Designing an antibody Fv against the FAD assembly factor SdhE

A single tyrosine stands among the leucines and charged side chains of a mostly helical site on SdhE, an FAD assembly factor from a Candidatus Competibacteraceae bacterium. Every structure and binding change here is computed, not measured in the lab.

Target: MKELDLLTLGYLERHYAAASAEERQAFAELLELQDPVLMSYMVGRATPAEPITAKVVNVMRTLLNDADAS

Starting Fv: VH: QVQLQESGPGLVKPSETLSLTCTVSGFSGRNSFWSWIRQPPGKGLEWIGYITRSGVTGFHSPLKSRVTISVDTSKNQFSLKLSSVTAADTAVYYCAKLVWPKSSSTGQLVPRLYWGQGTLVTVSS VL: DIQMTQSPSSLSASVGDRVTITCRASENIHGFLAWYQQKQGKAPKLLLYAADNLKDGVPSRFSGSGSGTDYTLTISSLQPEDFATYFCQHAGSPPSTFGQGTKLEIK

Here is the predicted structure of the unmutated complex.
Amino acid sequence: MKELDLLTLGYLERHYAAASAEERQAFAELLELQDPVLMSYMVGRATPAEPITAKVVNVMRTLLNDADAS
Amino acid sequence: QVQLQESGPGLVKPSETLSLTCTVSGFSGRNSFWSWIRQPPGKGLEWIGYITRSGVTGFHSPLKSRVTISVDTSKNQFSLKLSSVTAADTAVYYCAKLVWPKSSSTGQLVPRLYWGQGTLVTVSS
Amino acid sequence: DIQMTQSPSSLSASVGDRVTITCRASENIHGFLAWYQQKQGKAPKLLLYAADNLKDGVPSRFSGSGSGTDYTLTISSLQPEDFATYFCQHAGSPPSTFGQGTKLEIK
């Protein structure tokens, strides 16, 4: 799914290497989700209960807005 | 075991387009990217670019204006085209798969690169 | 693009020696560095990933260290089969970049 590839690449390029261990782990767990579940987080239809995971999702949501503007 | 195999002409004339194809075992996984890397004889390795299974690309900046990378998931292939070649483009060309597997010990993504055999492309009249 | 600078460009050493090769990144790469061994005519072979993690099947005489911008590959007791060229690679984000290589010659 192109939108999810753009978000994954964007996070890896801009955020992943500098992120905390917990944020890196949360991102890795998000990538294991099925595409419909992950996309529901990205478009704001659902939010993860875990605060660290929600933080990562918020960062990824900003990348989706940037990709749409580009 | 990841398998990648380069194919294409070993000789290309100056000013023409170098064209290579890589046959892969498949295009599964959100954490996988398919890459081209080259090595001029006796010199270092140069990353050229990548493509995802959905067609999102990225390129090494100095080459960007001359490089096209494309994917055909129905044929399990991705390709490289390098336009306007000169003798400086003579190199062994590798296709490769970059994977970001999750480490069982840390739970973090740890990147790994799997290489094809490489194919020499000579740019000569 | 992140520049990767290796030193030395070549070195000669004897069997049993301790050998050290360094790699410097132009920016903090947060430990996302790989080391490769390449023998003439062959594709590079991964030795270490994430700076200090030994790939399965690689002899324990190979080790890695470093953080931030400065990274080191060490061979604790050089063996005849270690004659090769060694490359570091920034693997933390696309685009990925390589050091220029270090040719290790065994006396």
């Amino acid at each position: 799914m192109k939108e999810l590839d753009l978000l994954t690449l964007g996070y890896l390029e801009r955020h992943y290497a500098a992120a905390s261990a917990e944020e890196r782990q949360a991102f890795a767990e998000l990538l294991e989700l099925q595409d419909p579940v992950l996309m529901s987080y990205m478009v704001g239809r659902a939010t993860p209960a875990e605060p660290i995971t929600a933080k990562v999702v918020n960062v990824m949501r900003t990348l989706l807005n940037d990709a749409d503007a580009s | 075991q990841v398998q990648l195999q380069e194919s294409g002409p070993g000789l290309v004339k100056p000013s023409e387009t170098l064209s290579l194809t890589c046959t892969v075992s498949g295009f599964s996984g959100r954490n996988s990217f398919w890459s081209w890397i080259r090595q001029p004889p006796g010199k270092g390795l140069e990353w050229i670019g990548y493509i995802t299974r959905s067609g999102v690309t990225g390129f090494h900046s100095p080459l960007k204006s001359r490089v096209t990378i494309s994917v055909d998931t129905s044929k399990n292939q991705f390709s490289l085209k390098l336009s306007s070649v000169t003798a400086a483009d003579t190199a062994v060309y590798y296709c490769a798969k970059l994977v970001w597997p999750k480490s069982s010990s840390t739970g973090q993504l740890v990147p790994r690169l799997y290489w094809g055999q490489g194919t020499l492309v000579t740019v000569s009249s | 693009d992140i520049q990767m600078t290796q030193s030395p460009s070549s070195l000669s050493a004897s069997v049993g020696d301790r050998v050290t090769i360094t790699c410097r990144a132009s920016e903090n790469i947060h430990g996302f560095l790989a080391w490769y061994q390449q023998k003439q005519g062959k594709a590079p072979k991964l030795l270490l990933y994430a700076a200090d993690n030994l790939k399965d099947g690689v002899p324990s005489r190979f080790s890695g260290s470093g953080s931030g911008t400065d990274y080191t590959l060490t061979i604790s007791s050089l063996q005849p089969e270690d004659f090769a060229t060694y490359f570091c690679q920034h693997a933390g984000s696309p685009p990925s970049t390589f050091g220029q290589g270090t040719k290790l010659e065994i006396k």

H: and L: mark the binder's heavy and light chains, each numbered sequentially; unprefixed residues are the target's. Each step edits the best design so far and is compared with it.

1. H:F33 in CDR-H1 packs on L9 and L12; H:K102 in CDR-H3 touches A28 and salt-bridges E32. Would H:F33V + H:K102Y outcompete the starting design? Result: No, it is predicted to lose. Valine reaches only L9, and tyrosine lies on Q25 and A28 without the salt bridge. Either loss could be responsible.

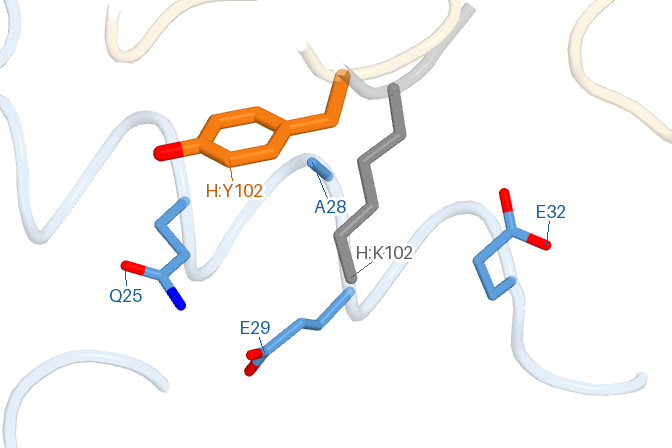
H:K102Y near Q25, A28, E29 and E32, with the old side chain gray, the new one orange and target residues blue. The close-ups each come from a single predicted structure, whose polar contacts are dashed; some don't hold up in repeat predictions, and the text doesn't count them.

2. H:W100 in CDR-H3 rests on L12 and Y16. Is the H:W100F version a better binder? Result: Yes, it is predicted to be, and the edit is kept. Phenylalanine holds only L12, but H:L109 gains L31 and H:K102 packs on E32. The smaller ring may let the loop settle closer.

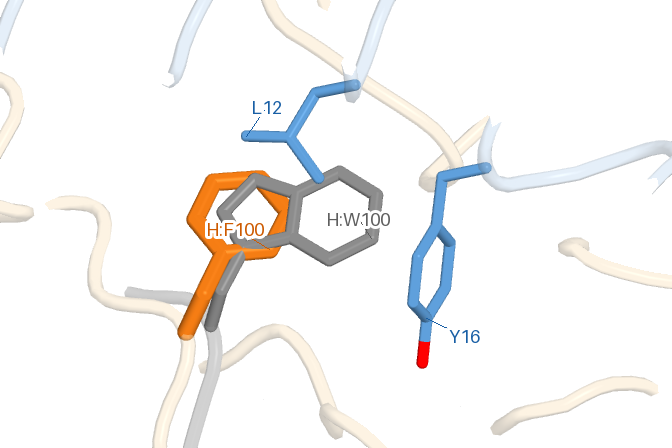
H:W100F beside L12 and Y16.

3. In CDR-H3, H:Q108 hydrogen-bonds to R24, and H:L109 packs on Y16, F27, A28 and L31. L:S93 in CDR-L3 touches L12 and E13. Does H:Q108M + H:L109Y + L:S93T weaken binding? Result: Yes, greatly, in the prediction. No reliable pose emerges, so a lost hydrogen bond or crowding by tyrosine are only guesses.

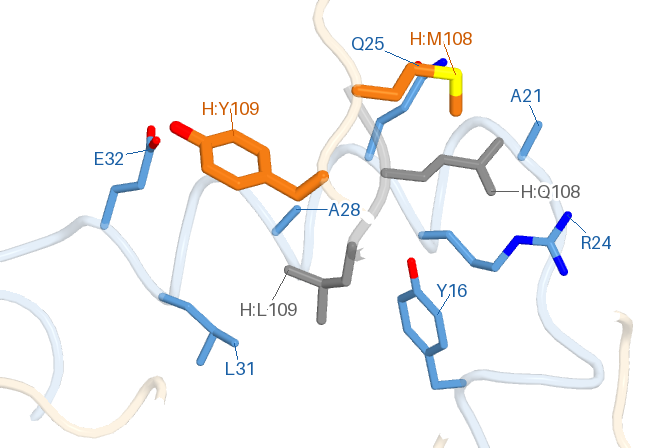
H:L109Y + H:Q108M laid onto the earlier pose, near Y16, R24, A28 and L31.

4. H:R30 in CDR-H1 touches L4, hydrogen-bonds to the L31 and L33 backbone, and salt-bridges D35. L:F32 in CDR-L1 packs on Y16, A17 and R24. Would H:R30F + L:F32W outcompete the best design so far? Result: No, it is expected to lose badly. Tryptophan retains only Y16, and phenylalanine makes no lasting contact, probably because it cannot replace arginine's charge and hydrogen bonds.

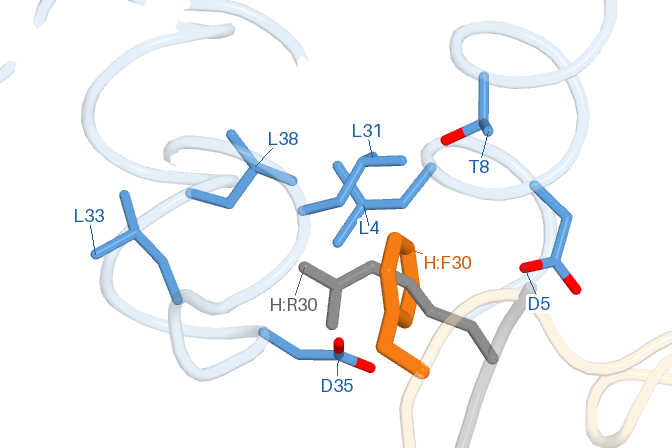
H:R30F near L4, L31, L33 and D35.

5. H:G107 in CDR-H3 grazes R24, Q25 and A28, while L:F32 packs on Y16, A17 and R24. Is H:G107S + L:F32H a better binder? Result: No, it is modelled as far poorer. Histidine loses R24 and serine finds no partner. The E32 salt bridge and H:T106's backbone hydrogen bond to Q25 also vanish, so the loop may need glycine's flexibility.

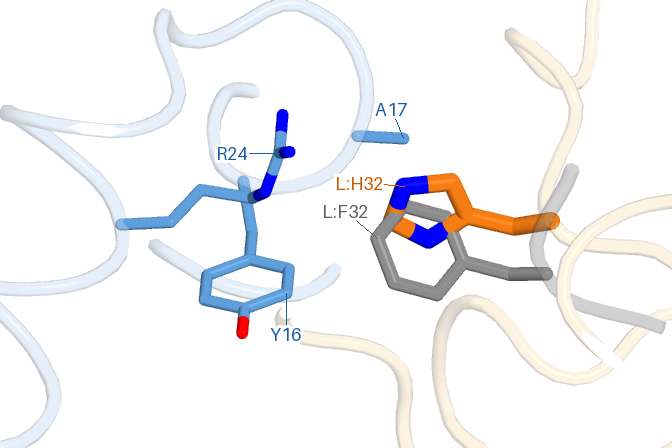
L:F32H beside Y16, A17 and R24.

6. H:F33 touches L9, H:Q108 hydrogen-bonds to R24, and H:L113 in CDR-H3 has no regular target contact. Does H:F33L + H:Q108E + H:L113I weaken binding? Result: No, predicted binding is stronger, and all three edits are kept. Leucine still covers L9, isoleucine stays clear of the target, and glutamate salt-bridges R24. That charge pair is a plausible cause, though not tested alone.

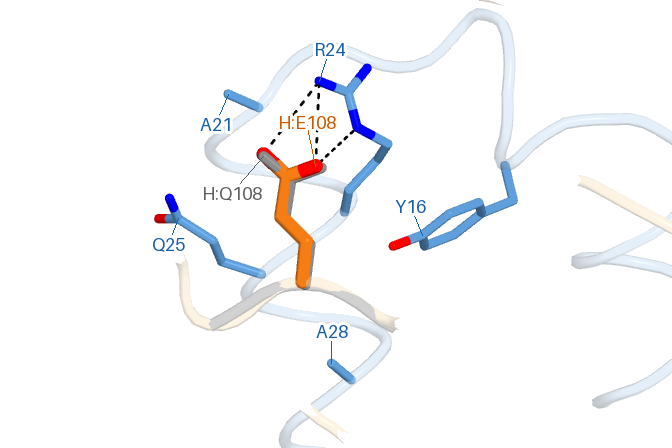
H:Q108E near Y16, R24 and Q25.

7. H:K102 pairs with E32, and H:E108 with R24. Would H:K102L + H:E108W outcompete the best design so far? Result: No, the model puts it far behind. Leucine moves to Y16 and tryptophan rests on R24, while backbone hydrogen bonds to Q25 and Y16 disappear. Nonpolar packing seems a poor substitute for the salt bridges.

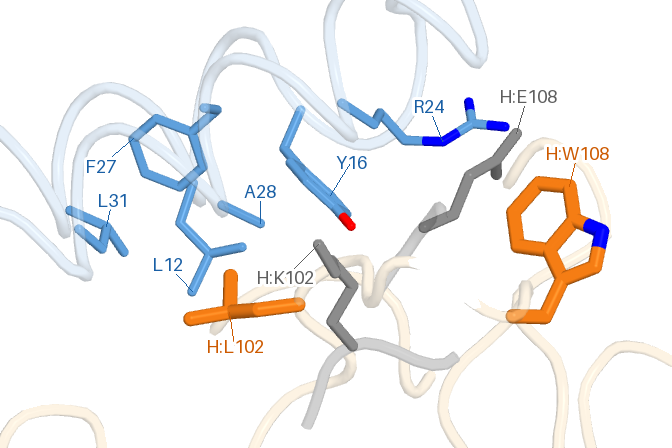
H:K102L + H:E108W near Y16, R24 and F27, with the old binder laid onto the new pose.

8. H:V56 in CDR-H2 packs on K2, D5 and L6; H:K102 and H:E108 hold E32 and R24. Is H:V56I + H:K102L + H:E108W a better binder? Result: No, it is predicted to be much poorer. Isoleucine trades D5 for L9, leucine finds F27, A28 and L31, and tryptophan loses the target. The missing charge pairs again look likely to matter.

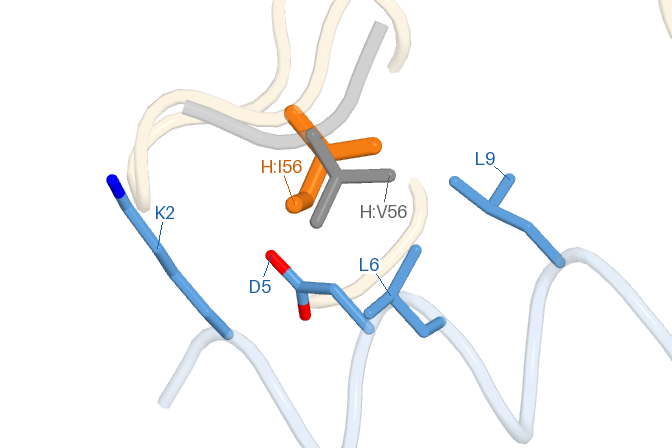
H:V56I among K2, D5, L6 and L9.

9. H:R30 binds D35 and the L31 and L33 backbone, and H:L33 packs on L9. Does H:R30D + H:L33N weaken binding? Result: Yes, severely, as computed. The model finds no convincing pose. Aspartate may repel D35, and polar asparagine may suit L9 poorly.

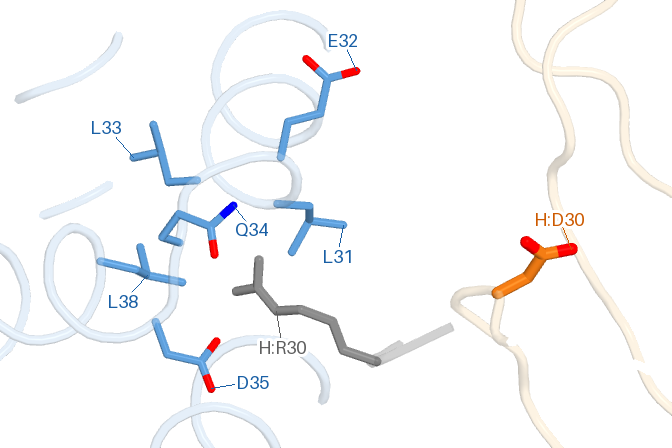
H:R30D laid onto the earlier pose, near L31, L33 and D35.

10. H:F100 packs on L12, and L:F32 on Y16, A17 and R24; L:G92 in CDR-L3 brushes L12 and Y16. Would H:F100Y + L:F32Y + L:G92T outcompete the best design so far? Result: No, it is expected to lose heavily. Each edit adds a hydroxyl and bulk, but with the pose uncertain, contacts cannot explain the loss.

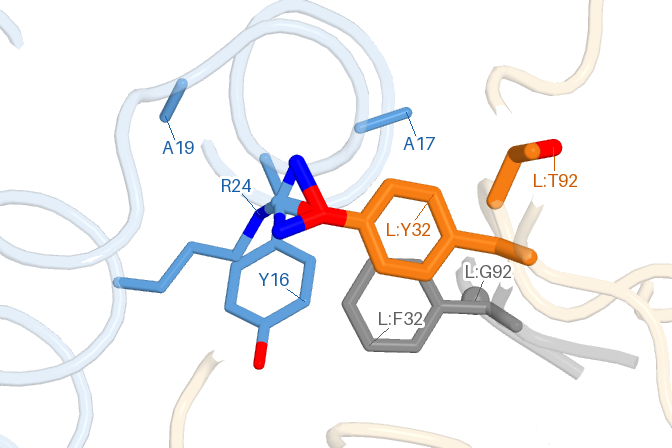
L:F32Y + L:G92T near Y16, A17 and R24.

11. H:L109 packs on Y16, F27, A28 and L31, and its backbone hydrogen-bonds to Y16. Is H:L109D a better binder? Result: No, it is predicted to be far poorer. The backbone bond survives, but the packing goes, along with the E32 salt bridge and Q25 hydrogen bond. This nonpolar patch probably cannot accommodate a charge.

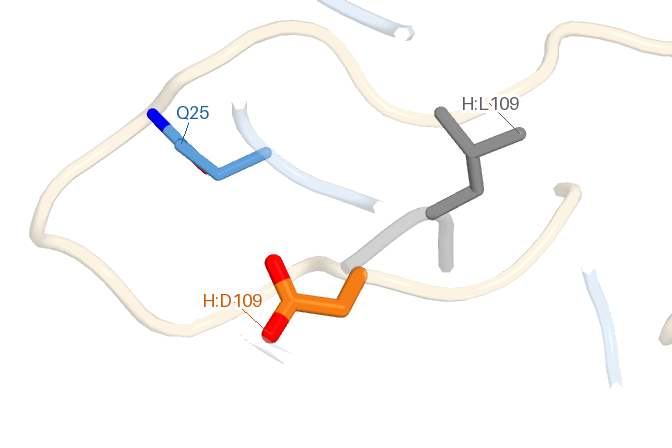
H:L109D near Q25, with the old binder laid onto the new pose.

12. H:T106 in CDR-H3 makes a backbone hydrogen bond to Q25, and H:E108 pairs with R24. Does H:T106D + H:E108W weaken binding? Result: Yes, the modelled drop is large. Neither new residue holds the target, and the E32 salt bridge breaks, suggesting that the loop pulls away.

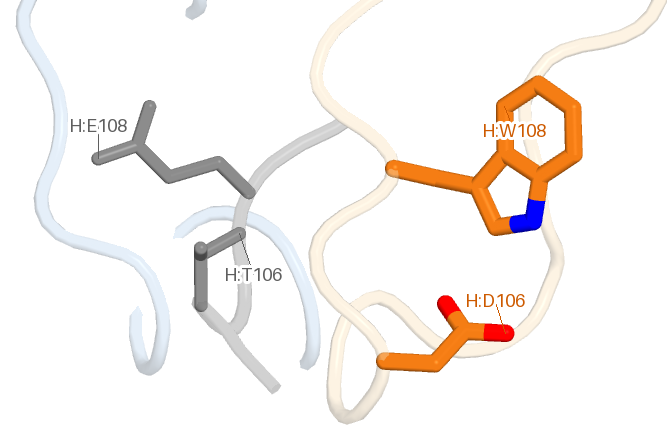
H:E108W + H:T106D with the old binder laid onto the new pose and no target residue close enough to draw.

13. In CDR-L3, L:S93 packs on E13, which L:P95 only skims. Would L:S93V + L:P95A outcompete the best design so far? Result: Yes, it is predicted to, and both edits are kept. Valine touches L12 as well as E13, alanine stays out of contact, and L:H30 gains a hydrogen bond to R24. Extra nonpolar packing or a more pliable loop could explain the gain.

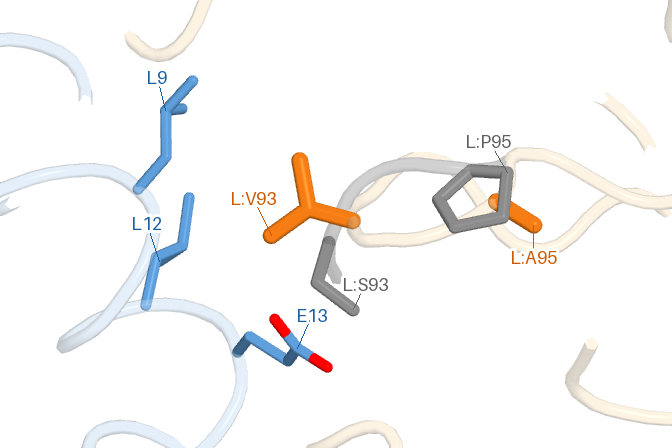
L:S93V + L:P95A near L9, L12 and E13, with the old binder laid onto the new pose.

14. H:V56 packs on K2, D5 and L6, and H:E108 salt-bridges R24. Is H:V56H + H:E108V a better binder? Result: No, it is computed to be much poorer. Histidine loses K2, and valine touches R24 without pairing with its charge. L:H30 also releases R24, so a looser hold on that arginine may be the cause.

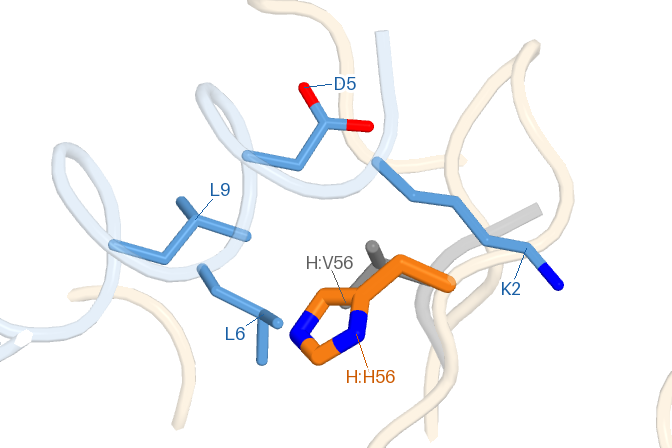
H:V56H among K2, D5, L6 and L9.

15. H:K102 salt-bridges E32. In CDR-L1, L:N28 grazes A17, while L:H30 packs on Y16, A17 and R24 and hydrogen-bonds to R24. Does H:K102Y + L:N28W + L:H30I weaken binding? Result: Yes, predicted binding is weaker. Tyrosine hydrogen-bonds to Q25, tryptophan rests on A17, and isoleucine preserves the packing. These apparently do not repay the lost bonds to E32 and R24.

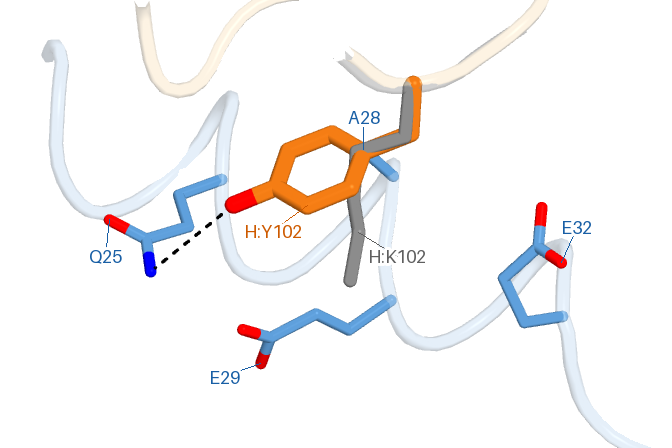
H:K102Y near Q25, A28, E29 and E32.

16. H:V56 touches K2, D5 and L6, H:E108 pairs with R24, and L:P94 in CDR-L3 packs on E13. Would H:V56I + H:E108W + L:P94V outcompete the best design so far? Result: No, it is expected to trail badly. Isoleucine swaps D5 for L9 and valine keeps E13, but the pose shifts and tryptophan has no steady partner. Losing the R24 and E32 salt bridges is a likely reason.

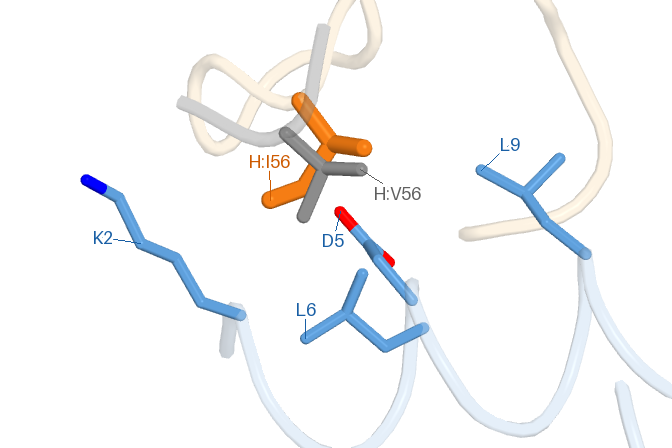
H:V56I among K2, D5, L6 and L9.

17. H:T106 reaches Q25 through its backbone. Is H:T106Y a better binder? Result: No, it is modelled as far poorer. Tyrosine packs on A21 instead, and contacts fade as far away as H:V56 on D5. The large ring may unseat the loop and tilt the binder.

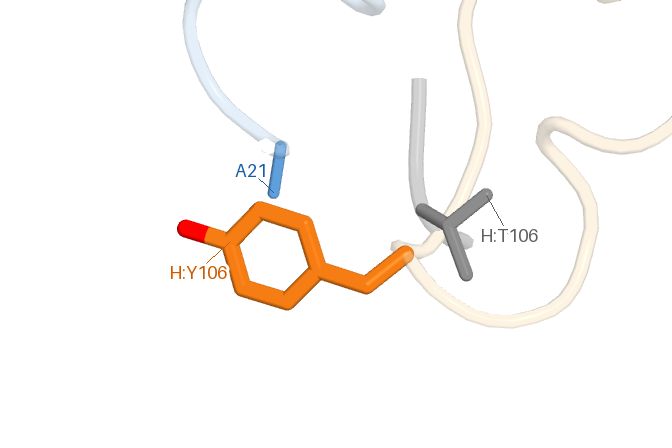
H:T106Y beside A21.

18. H:E108 packs on R24 and salt-bridges it. Does H:E108Y weaken binding? Result: Yes, the predicted loss is large. A backbone hydrogen bond to R24 replaces the salt bridge, and H:K102 loses its packing on A28 and E32. With no other edit present, this suggests the position prefers an acid to a bulky ring.

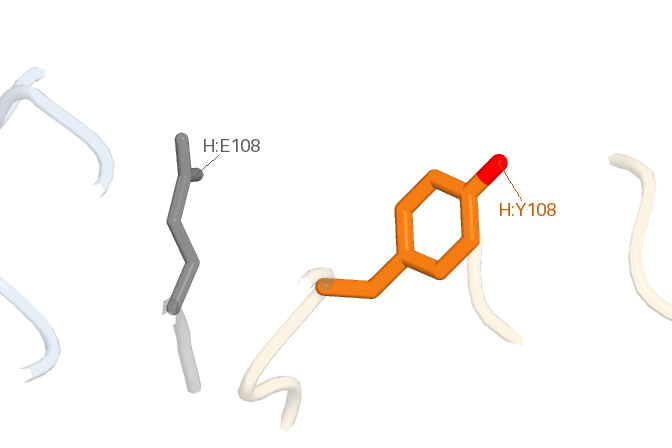
H:E108Y with the old binder laid onto the new pose and no target residue close enough to draw.

The overall best design comes from step 13 and carries H:F33L + H:W100F + H:Q108E + H:L113I + L:S93V + L:P95A. It is predicted to bind far better than the start, with a confidently modelled interface.

Final Fv: VH: QVQLQESGPGLVKPSETLSLTCTVSGFSGRNSLWSWIRQPPGKGLEWIGYITRSGVTGFHSPLKSRVTISVDTSKNQFSLKLSSVTAADTAVYYCAKLVFPKSSSTGELVPRIYWGQGTLVTVSS VL: DIQMTQSPSSLSASVGDRVTITCRASENIHGFLAWYQQKQGKAPKLLLYAADNLKDGVPSRFSGSGSGTDYTLTISSLQPEDFATYFCQHAGVPASTFGQGTKLEIK

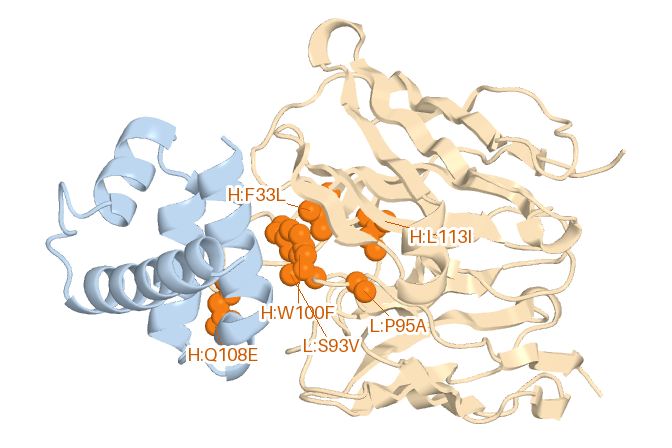
The final complex, with the target pale blue, the binder pale orange and side chains that differ from the start as orange spheres.

What does this target want? The predictions favor a nonpolar center ringed by matched charges. Leucine at H:109 covers Y16, F27, A28 and L31. Phenylalanine at H:100, preferred to tryptophan, meets L12 along with L:F32 and L:V93, while H:L33 and H:Y50 cover L9. Around them, H:R30 pairs with D35, H:K102 with E32 and H:E108 with R24, which also hydrogen-bonds to L:H30. Small hydroxyl side chains at H:52 and H:54 hydrogen-bond to D5, though neither was varied.

The predictions disfavor an acid at H:109 and a bulky ring at H:106 or H:108, each shown by a single edit. Designs that remove the positive charge at H:30 or H:102, or replace H:V56, H:G107 or L:F32, also fare worse, but those edits always come with others, so their individual costs remain uncertain.